The starting design was an antibody Fv modelled against the bulb-type lectin domain of mannose-specific lectin 3 from Crocus vernus, where it sat across a patch of strands and the loops beside them. All structures here were predicted, and every binding outcome was computed from their interfaces rather than measured.

Target: NNVLLTGDVIHTDNQLSYESAAFVMQGDCNLVLYNEAGGFQSNTHGRGVDCTLRLNNRGQLEIHSANSNTPVWVYPRSVNTVRGNYAATLGPDQHVTIYGPAIWSTPAAA

Starting design: VH: QVQLVQSGAEVKKPGASVKVSCKGSGYTFTKYIIHWVRQAPGQRLEWIGEILVYLGLVRYNQKFKGRVTLTVDISASTAYMELSSLRSEDTAVYYCARKDRYTSALDIWGQGTLVTVSS VL: DVVMTQSPLSLPVTPGEPASISCRSSQSLVDEDGYLDLNWYLQKPGQSPQLLIYGASNRFSGVPDRFSGSGSGTDFTLKISRVEAEDVGVYYCMQIGEFPYTFGQGTKVEIK

A model of the two together, with the target as the first chain:
């Protein structure tokens, strides 16, 4: 699975994956991109317990600790985006890119 | 009891390789990150790298990249550090340590493995 | 690499007296959210390092309350309010704010 949608949750010790690349919500509460380039980390190790990764309706990634009502980390910290549905994707370029908001969806069947 | 037990001391010649093992017990091995740290005689501790056990994903101190390989055998609850192209400067005690999930500190250390490189 | 500098490097103490160890980093260890990426370890003679303090000031489970940590930014201190014979060994600070993780030179505490 290489896509995180607005409202989805990546639980502790789980990840987005694409081939050799992984975007891991680690058990130490650090969010780490493992790729063949320089990688990425939120550097939030030790900031919370049983941390989860979410994508909010403004296209920001949030790390949430089970023992807190506020996110441990929000990235990007400030955005000028509209409320909507976004997608964080790990693609062939071995980067995570956030796209959105959704402009159109195929009609749901009744 | 939570513990990390390392393989025994090794004596190597320059240019050889050494592989140190680190067996975890008393806890869920796959839930933790294992770090490797060394200490040459009379010197400070030096971080070598870390491995995310359940995915086998590694990060290395750039000083050692190209010479060090970290691996795991999950079925044996054992982590390994292999250091190649050994030099006399690599004579040190090599430690594995577990990174605690909550404090983010190295809370459990192996007993250490002396690697001696002599011509 | 972040350079960690400890002082003093050698600290002879009389049992029952206080001890203070300084650790200075070449760059700030306070992240955007105010977290402190510094830990303290004790390596007793012939033993592996053991965790004393994490997050600059939090005592690890089982560590006596005579140990305390403080500091922020680039300057950190470990204090032992009354040194006991079992406290001898080499104390190391370790930064975990940036790869590669790095340690101070160590401060050898010994009874005089």
């Amino acid at each position: 699975n290489n896509v995180l949608l607005t409202g989805d949750v990546i639980h502790t010790d789980n990840q987005l994956s694409y081939e050799s690349a992984a975007f891991v919500m680690q058990g130490d509460c650090n969010l780490v991109l493992y790729n063949e380039a320089g990688g990425f980390q939120s550097n939030t190790h030790g900031r919370g317990v049983d941390c989860t990764l979410r994508l909010n309706n403004r296209g920001q990634l949030e790390i949430h600790s089970a023992n807190s009502n506020t996110p441990v980390w929000v990235y990007p910290r400030s955005v000028n985006t509209v409320r909507g549905n976004y997608a964080a994707t790990l693609g062939p370029d071995q980067h995570v890119t956030i796209y959105g908001p959704a402009i159109w969806s195929t009609p749901a069947a009744a | 009891q939570v513990q990390l037990v390392q393989s025994g001391a090794e004596v190597k010649k320059p240019g050889a390789s050494v592989k140190v093992s680190c067996k975890g017990s008393g806890y869920t091995f796959t839930k933790y990150i294992i770090h490797w740290v060394r200490q040459a005689p009379g010197q400070r501790l030096e971080w070598i790298g870390e491995i995310l056990v359940y995915l086998g994903l590694v990060r290395y101190n750039q000083k050692f990249k190209g010479r060090v390989t970290l691996t795991v055998d999950i079925s044996a609850s054992t982590a390994y550090m292999e250091l190649s192209s050994l030099r006399s400067e690599d004579t040190a005690v090599y430690y594995c340590a577990r990174k605690d999930r909550y404090t983010s500190a190295l809370d459990i250390w192996g007993q250490g493995t002396l690697v001696t490189v002599s011509s | 690499d972040v350079v960690m500098t400890q002082s003093p490097l050698s600290l002879p103490v009389t049992p029952g007296e206080p001890a203070s160890i300084s650790c200075r980093s070449s760059q700030s260890l306070v992240d955007e959210d105010g977290y402190l990426d510094l830990n303290w370890y004790l390596q007793k003679p012939g033993q592996s390092p053991q965790l004393l303090i994490y997050g600059a000031s939090n005592r690890f489970s089982g560590v006596p309350d005579r140990f305390s940590g403080s500091g922020s930014g680039t300057d950190f201190t470990l204090k032992i309010s009354r040194v006991e014979a079992e406290d001898v060994g080499v104390y190391y600070c370790m930064q975990i704010g940036e790869f590669p993780y790095t340690f101070g030179q160590g401060t050898k505490v010994e009874i005089k």

Numbering is sequential along each chain. Binder residues are marked VH or VL, and unmarked residues belong to the target.

VH L52, VH L55, VH L57 and VH R59 covered the strand surface around target V24, V32 and Y34. VH K31 and VH R101 formed salt bridges with D13, and VH K99 with D28. The acidic VL CDR1 faced R47 and R77, while the VL CDR3 backbone hydrogen-bonded to N43 and H45.

## Mutant 1

VH Y54T with VL D31W ranked about level with the start. The threonine lost the tyrosine's packing and backbone hydrogen bond at D13. The tryptophan traded the R47 salt bridge for a bond to the N43 backbone and packing against N43, T44, R47 and W73. Gains and losses may have cancelled.

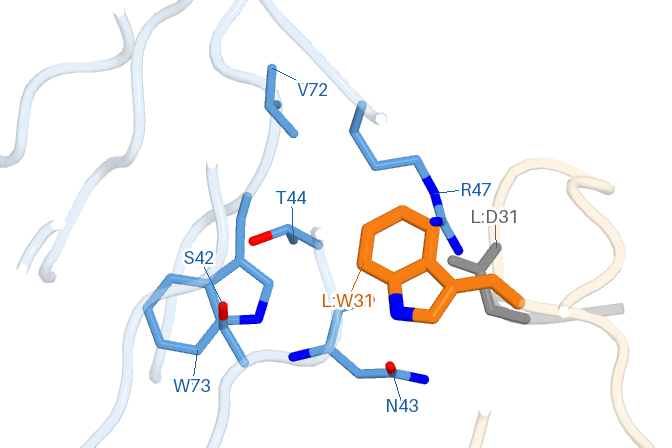
VL D31W near target N43, T44, R47 and W73, with the old side chain gray, the new one orange and target residues blue. Dashes in these pictures mark polar contacts in a single prediction; the description keeps to bonds found in a majority of the models.

## Mutant 2

VH R59N/K99S was predicted to bind far worse than the start. The arginine had rested on V32 and Y34, and the lysine had engaged D28 and H45. Shorter side chains may not span those gaps, but the modelled complex was too uncertain to assign new contacts.

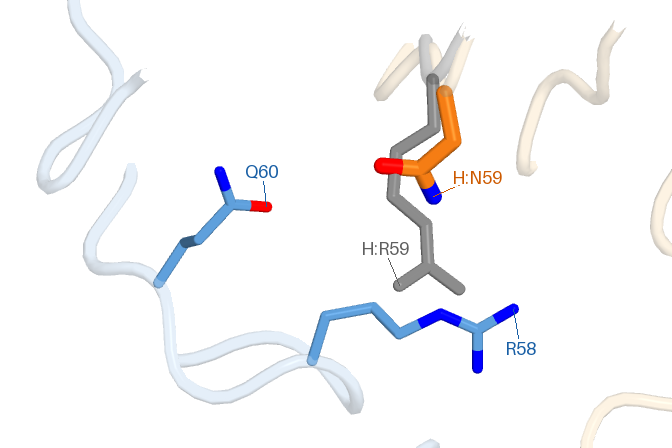
VH R59N with target R58 and Q60, the old binder laid onto the new pose.

## Mutant 3

VH R59T with VL D31Y left computed binding about where it started. Packing on V32 and Y34 shrank to the threonine's light touch on Y34, and the tyrosine only grazed N43 and R47 in place of a salt bridge. A new hydrogen bond from VL Y35 to the G46 backbone may have compensated.

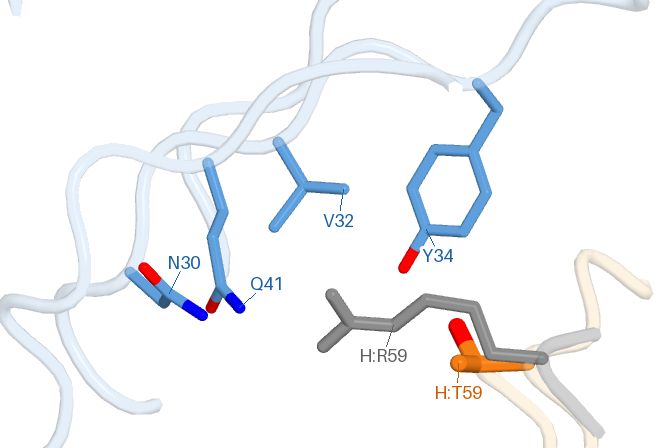
VH R59T beside target V32, Y34 and Q41.

## Mutant 4

VH L52F with VL D31Q ranked far worse than the start. The leucine had fitted against V24, Q26 and Y34, and the aspartate had paired with R47; the mutant could not be placed reliably. Since VL position 31 had tolerated other residues, crowding by the phenylalanine ring is the likelier cause.

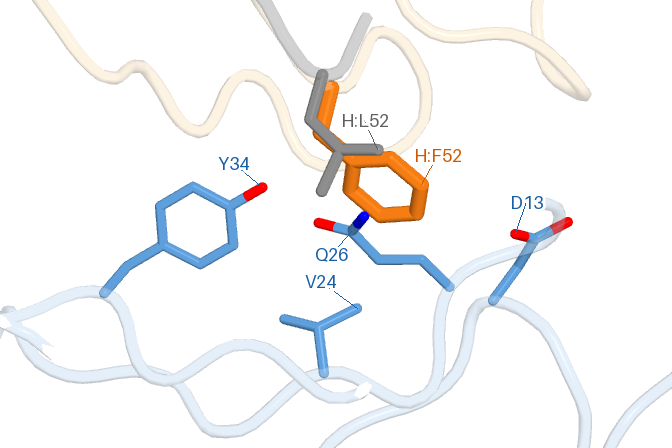
VH L52F among target V24, Q26 and Y34.

## Mutant 5

With VH K99Q and VL D37Y, computed binding went up, making this the best design so far. Glutamine held D28 by a hydrogen bond instead of a salt bridge and let go of H45. Where the aspartate had only skimmed the target, tyrosine packed against N43 and H45 and bonded to the N43 backbone, perhaps taking over the lysine's hold on that loop.

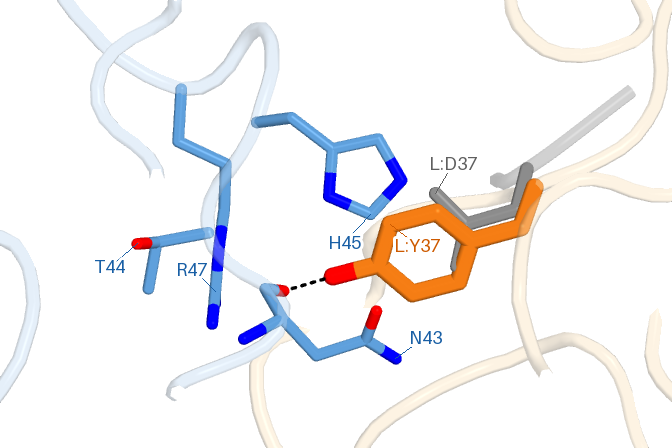
VL D37Y beside target N43, T44, H45 and R47.

## Mutant 6

VL E32S/I96D ranked about the same as mutant 5. Serine replaced the R77 salt bridge with a hydrogen bond. Aspartate lost the isoleucine's packing on H45 but kept the bond made through its own backbone, an interaction that needs no particular side chain.

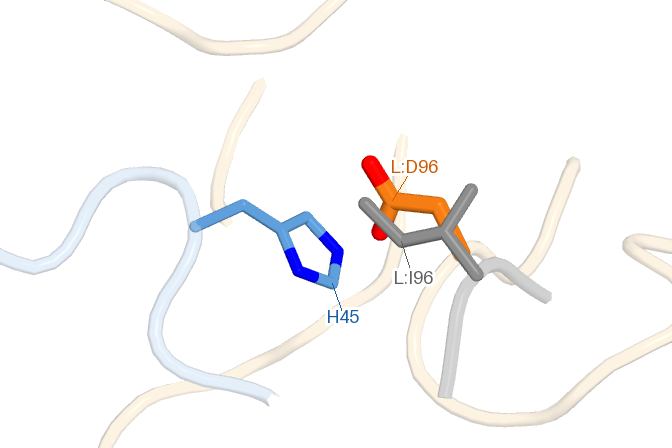
VL I96D next to target H45.

## Mutant 7

VH Q99T with VL D31S was probably less likely to bind than mutant 5, by the model. Threonine, shorter than glutamine, lost the hydrogen bond to D28, while serine reduced the R47 salt bridge to a hydrogen bond. Either change could have carried a cost.

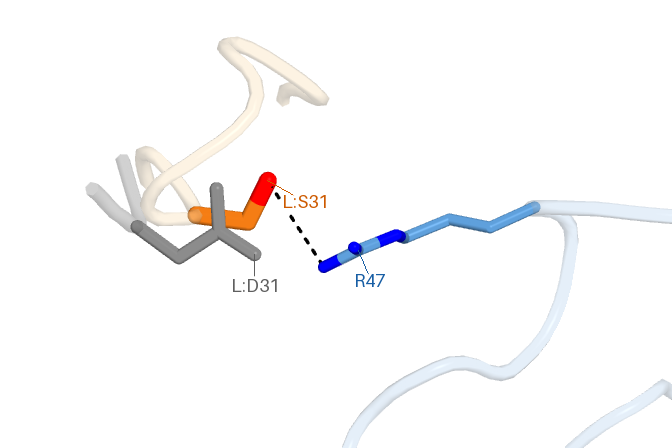
VL D31S next to target R47.

## Mutant 8

VH Y54K with VL D33F was predicted to bind about as well as mutant 5. Lysine gave up packing on D13 but kept the bond to its backbone and added one to N14. Phenylalanine lay against R47 and R77 instead of forming salt bridges, suggesting that these arginines accept an aromatic neighbour as well as an acid.

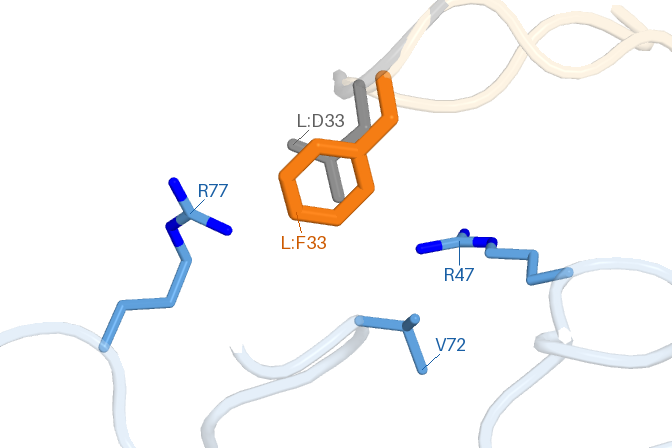
VL D33F with target R47, V72 and R77.

## Mutant 9

VH K31N/R59Y was computed to be strongly unfavorable relative to mutant 5. The lysine had paired with D13, and the arginine had packed on Y34 and hydrogen-bonded to Q41. No dependable binding geometry emerged, so the effects of lost charge and altered shape could not be separated.

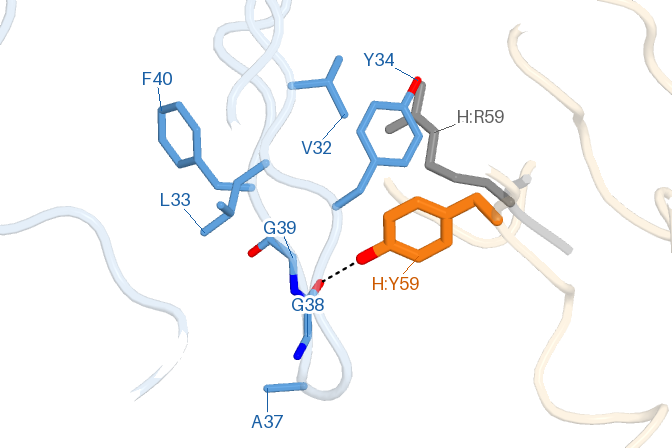
VH R59Y near target V32, Y34 and F40.

## Mutant 10

VH Y102R/S104G made little difference to the computed binding of mutant 5. Arginine abandoned the tyrosine's packing on V49 and merely brushed G46, while glycine lost the serine's contacts with H45 and the G46 backbone. New contacts from VH L57 to A22 and VL Y101 to Q41 may have offset this.

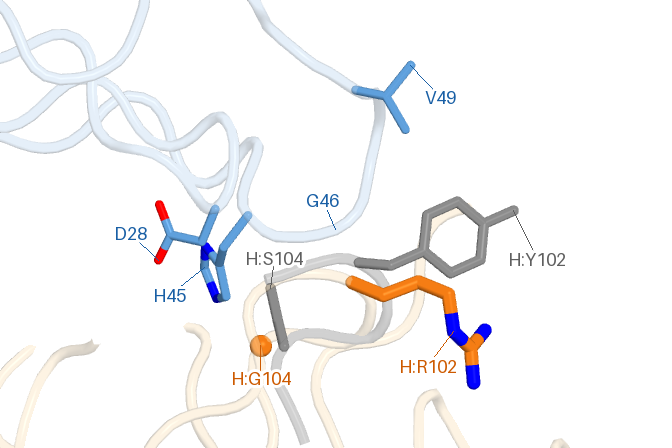
VH Y102R/S104G with target D28, H45, G46 and V49.

## Mutant 11

VL I96D/G97L ranked alongside mutant 5. Aspartate again kept the backbone bond to H45 without the packing, and leucine lost the glycine's backbone bond to N43. VL Y35 and VL Y37 gained hydrogen bonds to the backbone of the same target loop, possibly making up the difference.

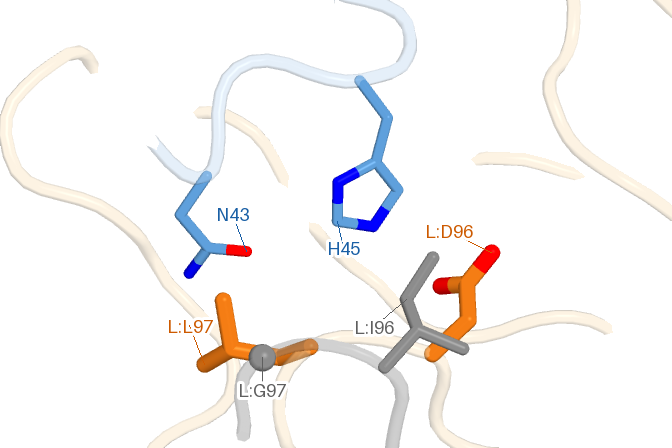
VL I96D/G97L beside target N43 and H45.

## Mutant 12

With VH V58P/S104G, computed binding went down from mutant 5. Proline, like valine, scarcely reached Y34, and glycine kept only faint contact with H45 and G46. VH L52 also lost Q26, and VH L55 lost V24. Because the glycine was tolerated in mutant 10, distortion of VH CDR2 by proline is a plausible cause.

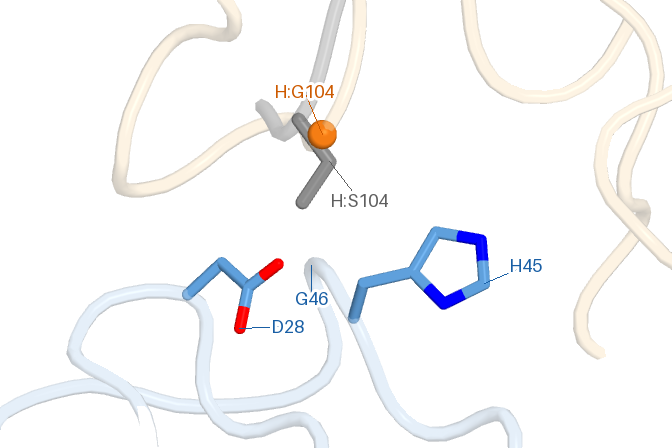
VH S104G near target D28, H45 and G46.

## Mutant 13

VH Y54H with VL D31S ranked far better than mutant 5 and became the best design so far. Histidine kept the tyrosine's packing and backbone hydrogen bond at D13. Serine rested against R47 without a salt bridge, and VL Y37 gained a bond to the H45 backbone. These modest shifts do not explain so large a gain, and neither replacement was tested alone.

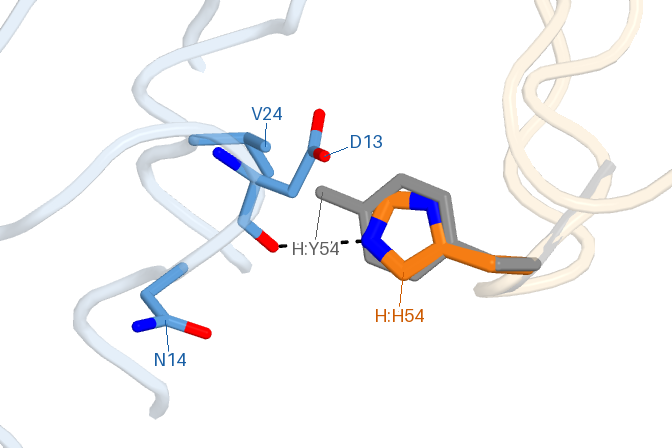
VH Y54H beside target D13, N14 and V24.

## Mutant 14

VH S104G with VL G97L was computed to be roughly neutral against mutant 13. Glycine gave up H45 packing and the bond to the G46 backbone, while leucine exchanged a backbone bond to N43 for packing. The salt bridge from VH K31 to D13 also disappeared, suggesting it was dispensable here.

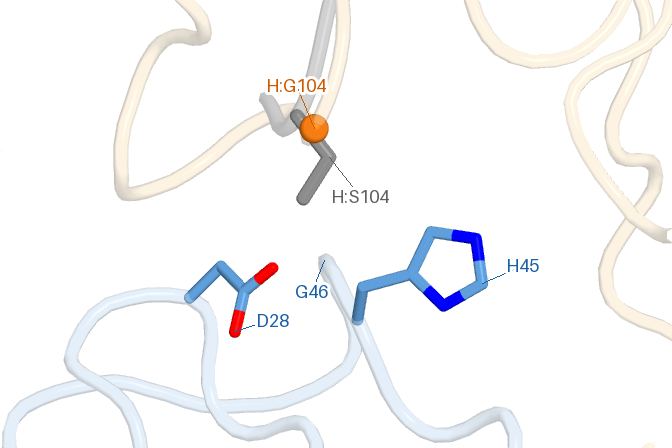
VH S104G with target D28, H45 and G46.

## Mutant 15

VH I33L with VL L29V was predicted to bind slightly better than mutant 13 and was carried forward. VH position 33 only grazed Q26 and D28 with either side chain, and VL position 29 had no lasting target contact before or after. The contacts leave this small gain unexplained.

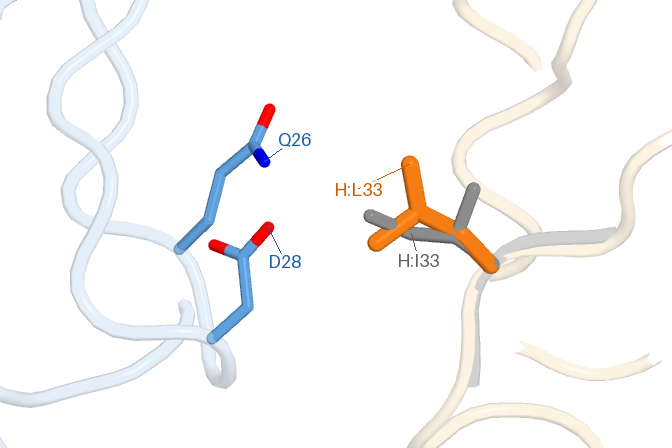
VH I33L near target Q26 and D28.

## Mutant 16

VH L52I/Y102W ranked far worse than mutant 15. Isoleucine kept Q26 and Y34 but lost V24, whereas tryptophan lay against V49 as tyrosine had. Together with mutant 4, this suggests that the strand surface suits the particular shape of leucine, although the bulkier tryptophan may have contributed.

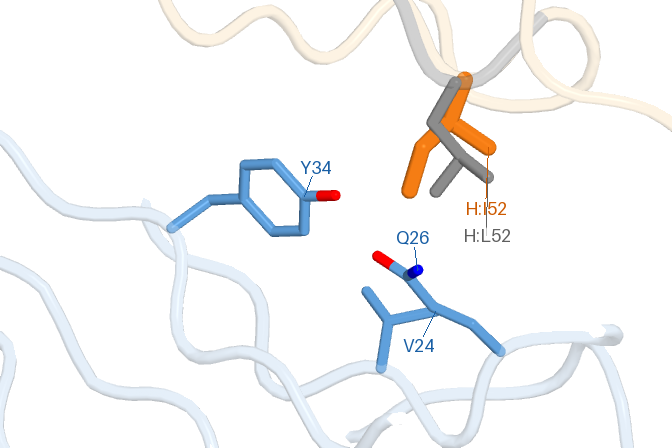
VH L52I among target V24, Q26 and Y34.

## Mutant 17

VH Q99K with VL Y37D left the computed binding of mutant 15 essentially unchanged. Lysine regained the D28 salt bridge and its contacts with H45, and aspartate paired with R47 in place of the tyrosine's bonds to the N43 and H45 backbone. This reversed the replacements of mutant 5, so their advantage apparently depended on the surrounding sequence.

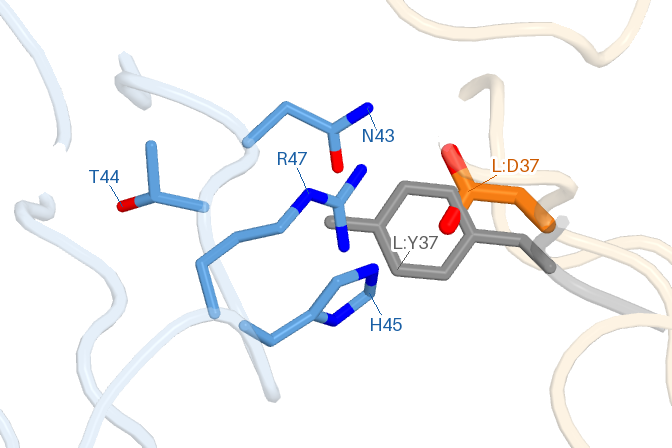
VL Y37D beside target N43, H45 and R47.

## Mutant 18

VH R101Q with VL Y35Q was less likely to bind than mutant 15, by the model. The VH glutamine still packed on G27 but, being neutral, could not keep the salt bridge to D13. VL position 35 made only marginal contact either way, so the lost charge pair is the more likely cause.

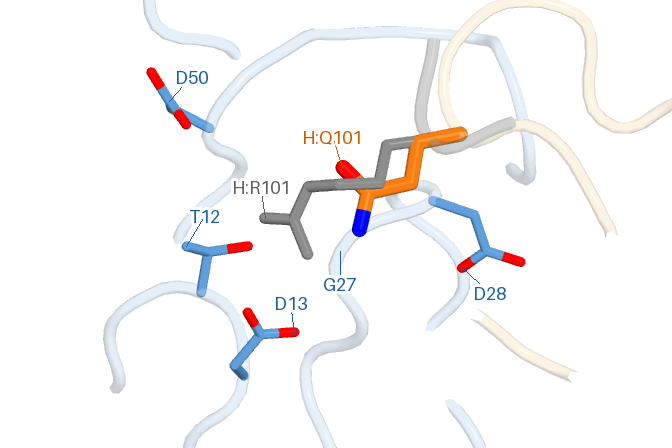
VH R101Q near target D13, G27 and D28.

## Mutant 19

VH H54K with VL S31W was computed to be unfavorable against mutant 15. Lysine bonded to N14 and the D13 backbone but lacked the histidine's packing. Tryptophan bonded to the N43 backbone and packed on N43 and R47, where serine had hardly reached R47. Both residues had appeared in neutral mutants, but here they displaced the pair from mutant 13, and the added contacts apparently did not compensate.

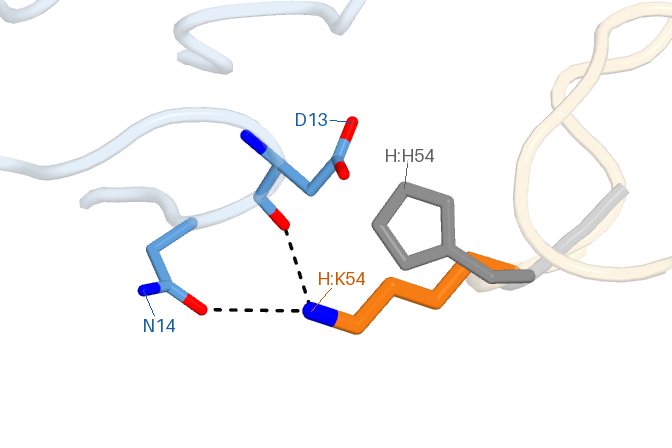
VH H54K next to target D13 and N14.

## What the target wants

The best design overall was mutant 15, which ranked far better than the start and carried VH I33L/Y54H/K99Q and VL L29V/D31S/D37Y.

Final design: VH: QVQLVQSGAEVKKPGASVKVSCKGSGYTFTKYLIHWVRQAPGQRLEWIGEILVHLGLVRYNQKFKGRVTLTVDISASTAYMELSSLRSEDTAVYYCARQDRYTSALDIWGQGTLVTVSS VL: DVVMTQSPLSLPVTPGEPASISCRSSQSVVSEDGYLYLNWYLQKPGQSPQLLIYGASNRFSGVPDRFSGSGSGTDFTLKISRVEAEDVGVYYCMQIGEFPYTFGQGTKVEIK

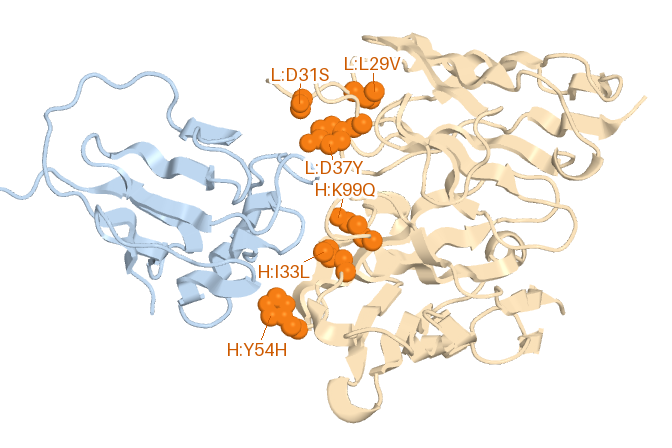
The final complex, with the target pale blue, the binder pale orange and side chains that differ from the start as orange spheres.

On the target's strands, the predictions favor leucines at VH 52, 55 and 57 covering V24 and Y34, with VH R59 alongside. Around the acidic residues, they favor a positive VH R101 for D13 and a long hydrogen-bond donor, glutamine or lysine, at VH 99 for D28. The largest predicted gain came from histidine at VH 54 together with a small serine at VL 31.

The target loop from N43 to R47 was held by VL D33, VL Y37, VH S104 and the backbone of VL I96 and VL G97. The predictions were more permissive here, accepting several exchanges among salt bridges, hydrogen bonds and packing.

The predictions argue against phenylalanine or isoleucine at VH 52, proline at VH 58, short side chains at VH 99 and loss of charge at VH 101. Asparagine and tyrosine at VH 59 also appeared in poorly ranked mutants, although threonine was tolerated. Every replacement was made as part of a pair, so these preferences for individual positions remain inferences.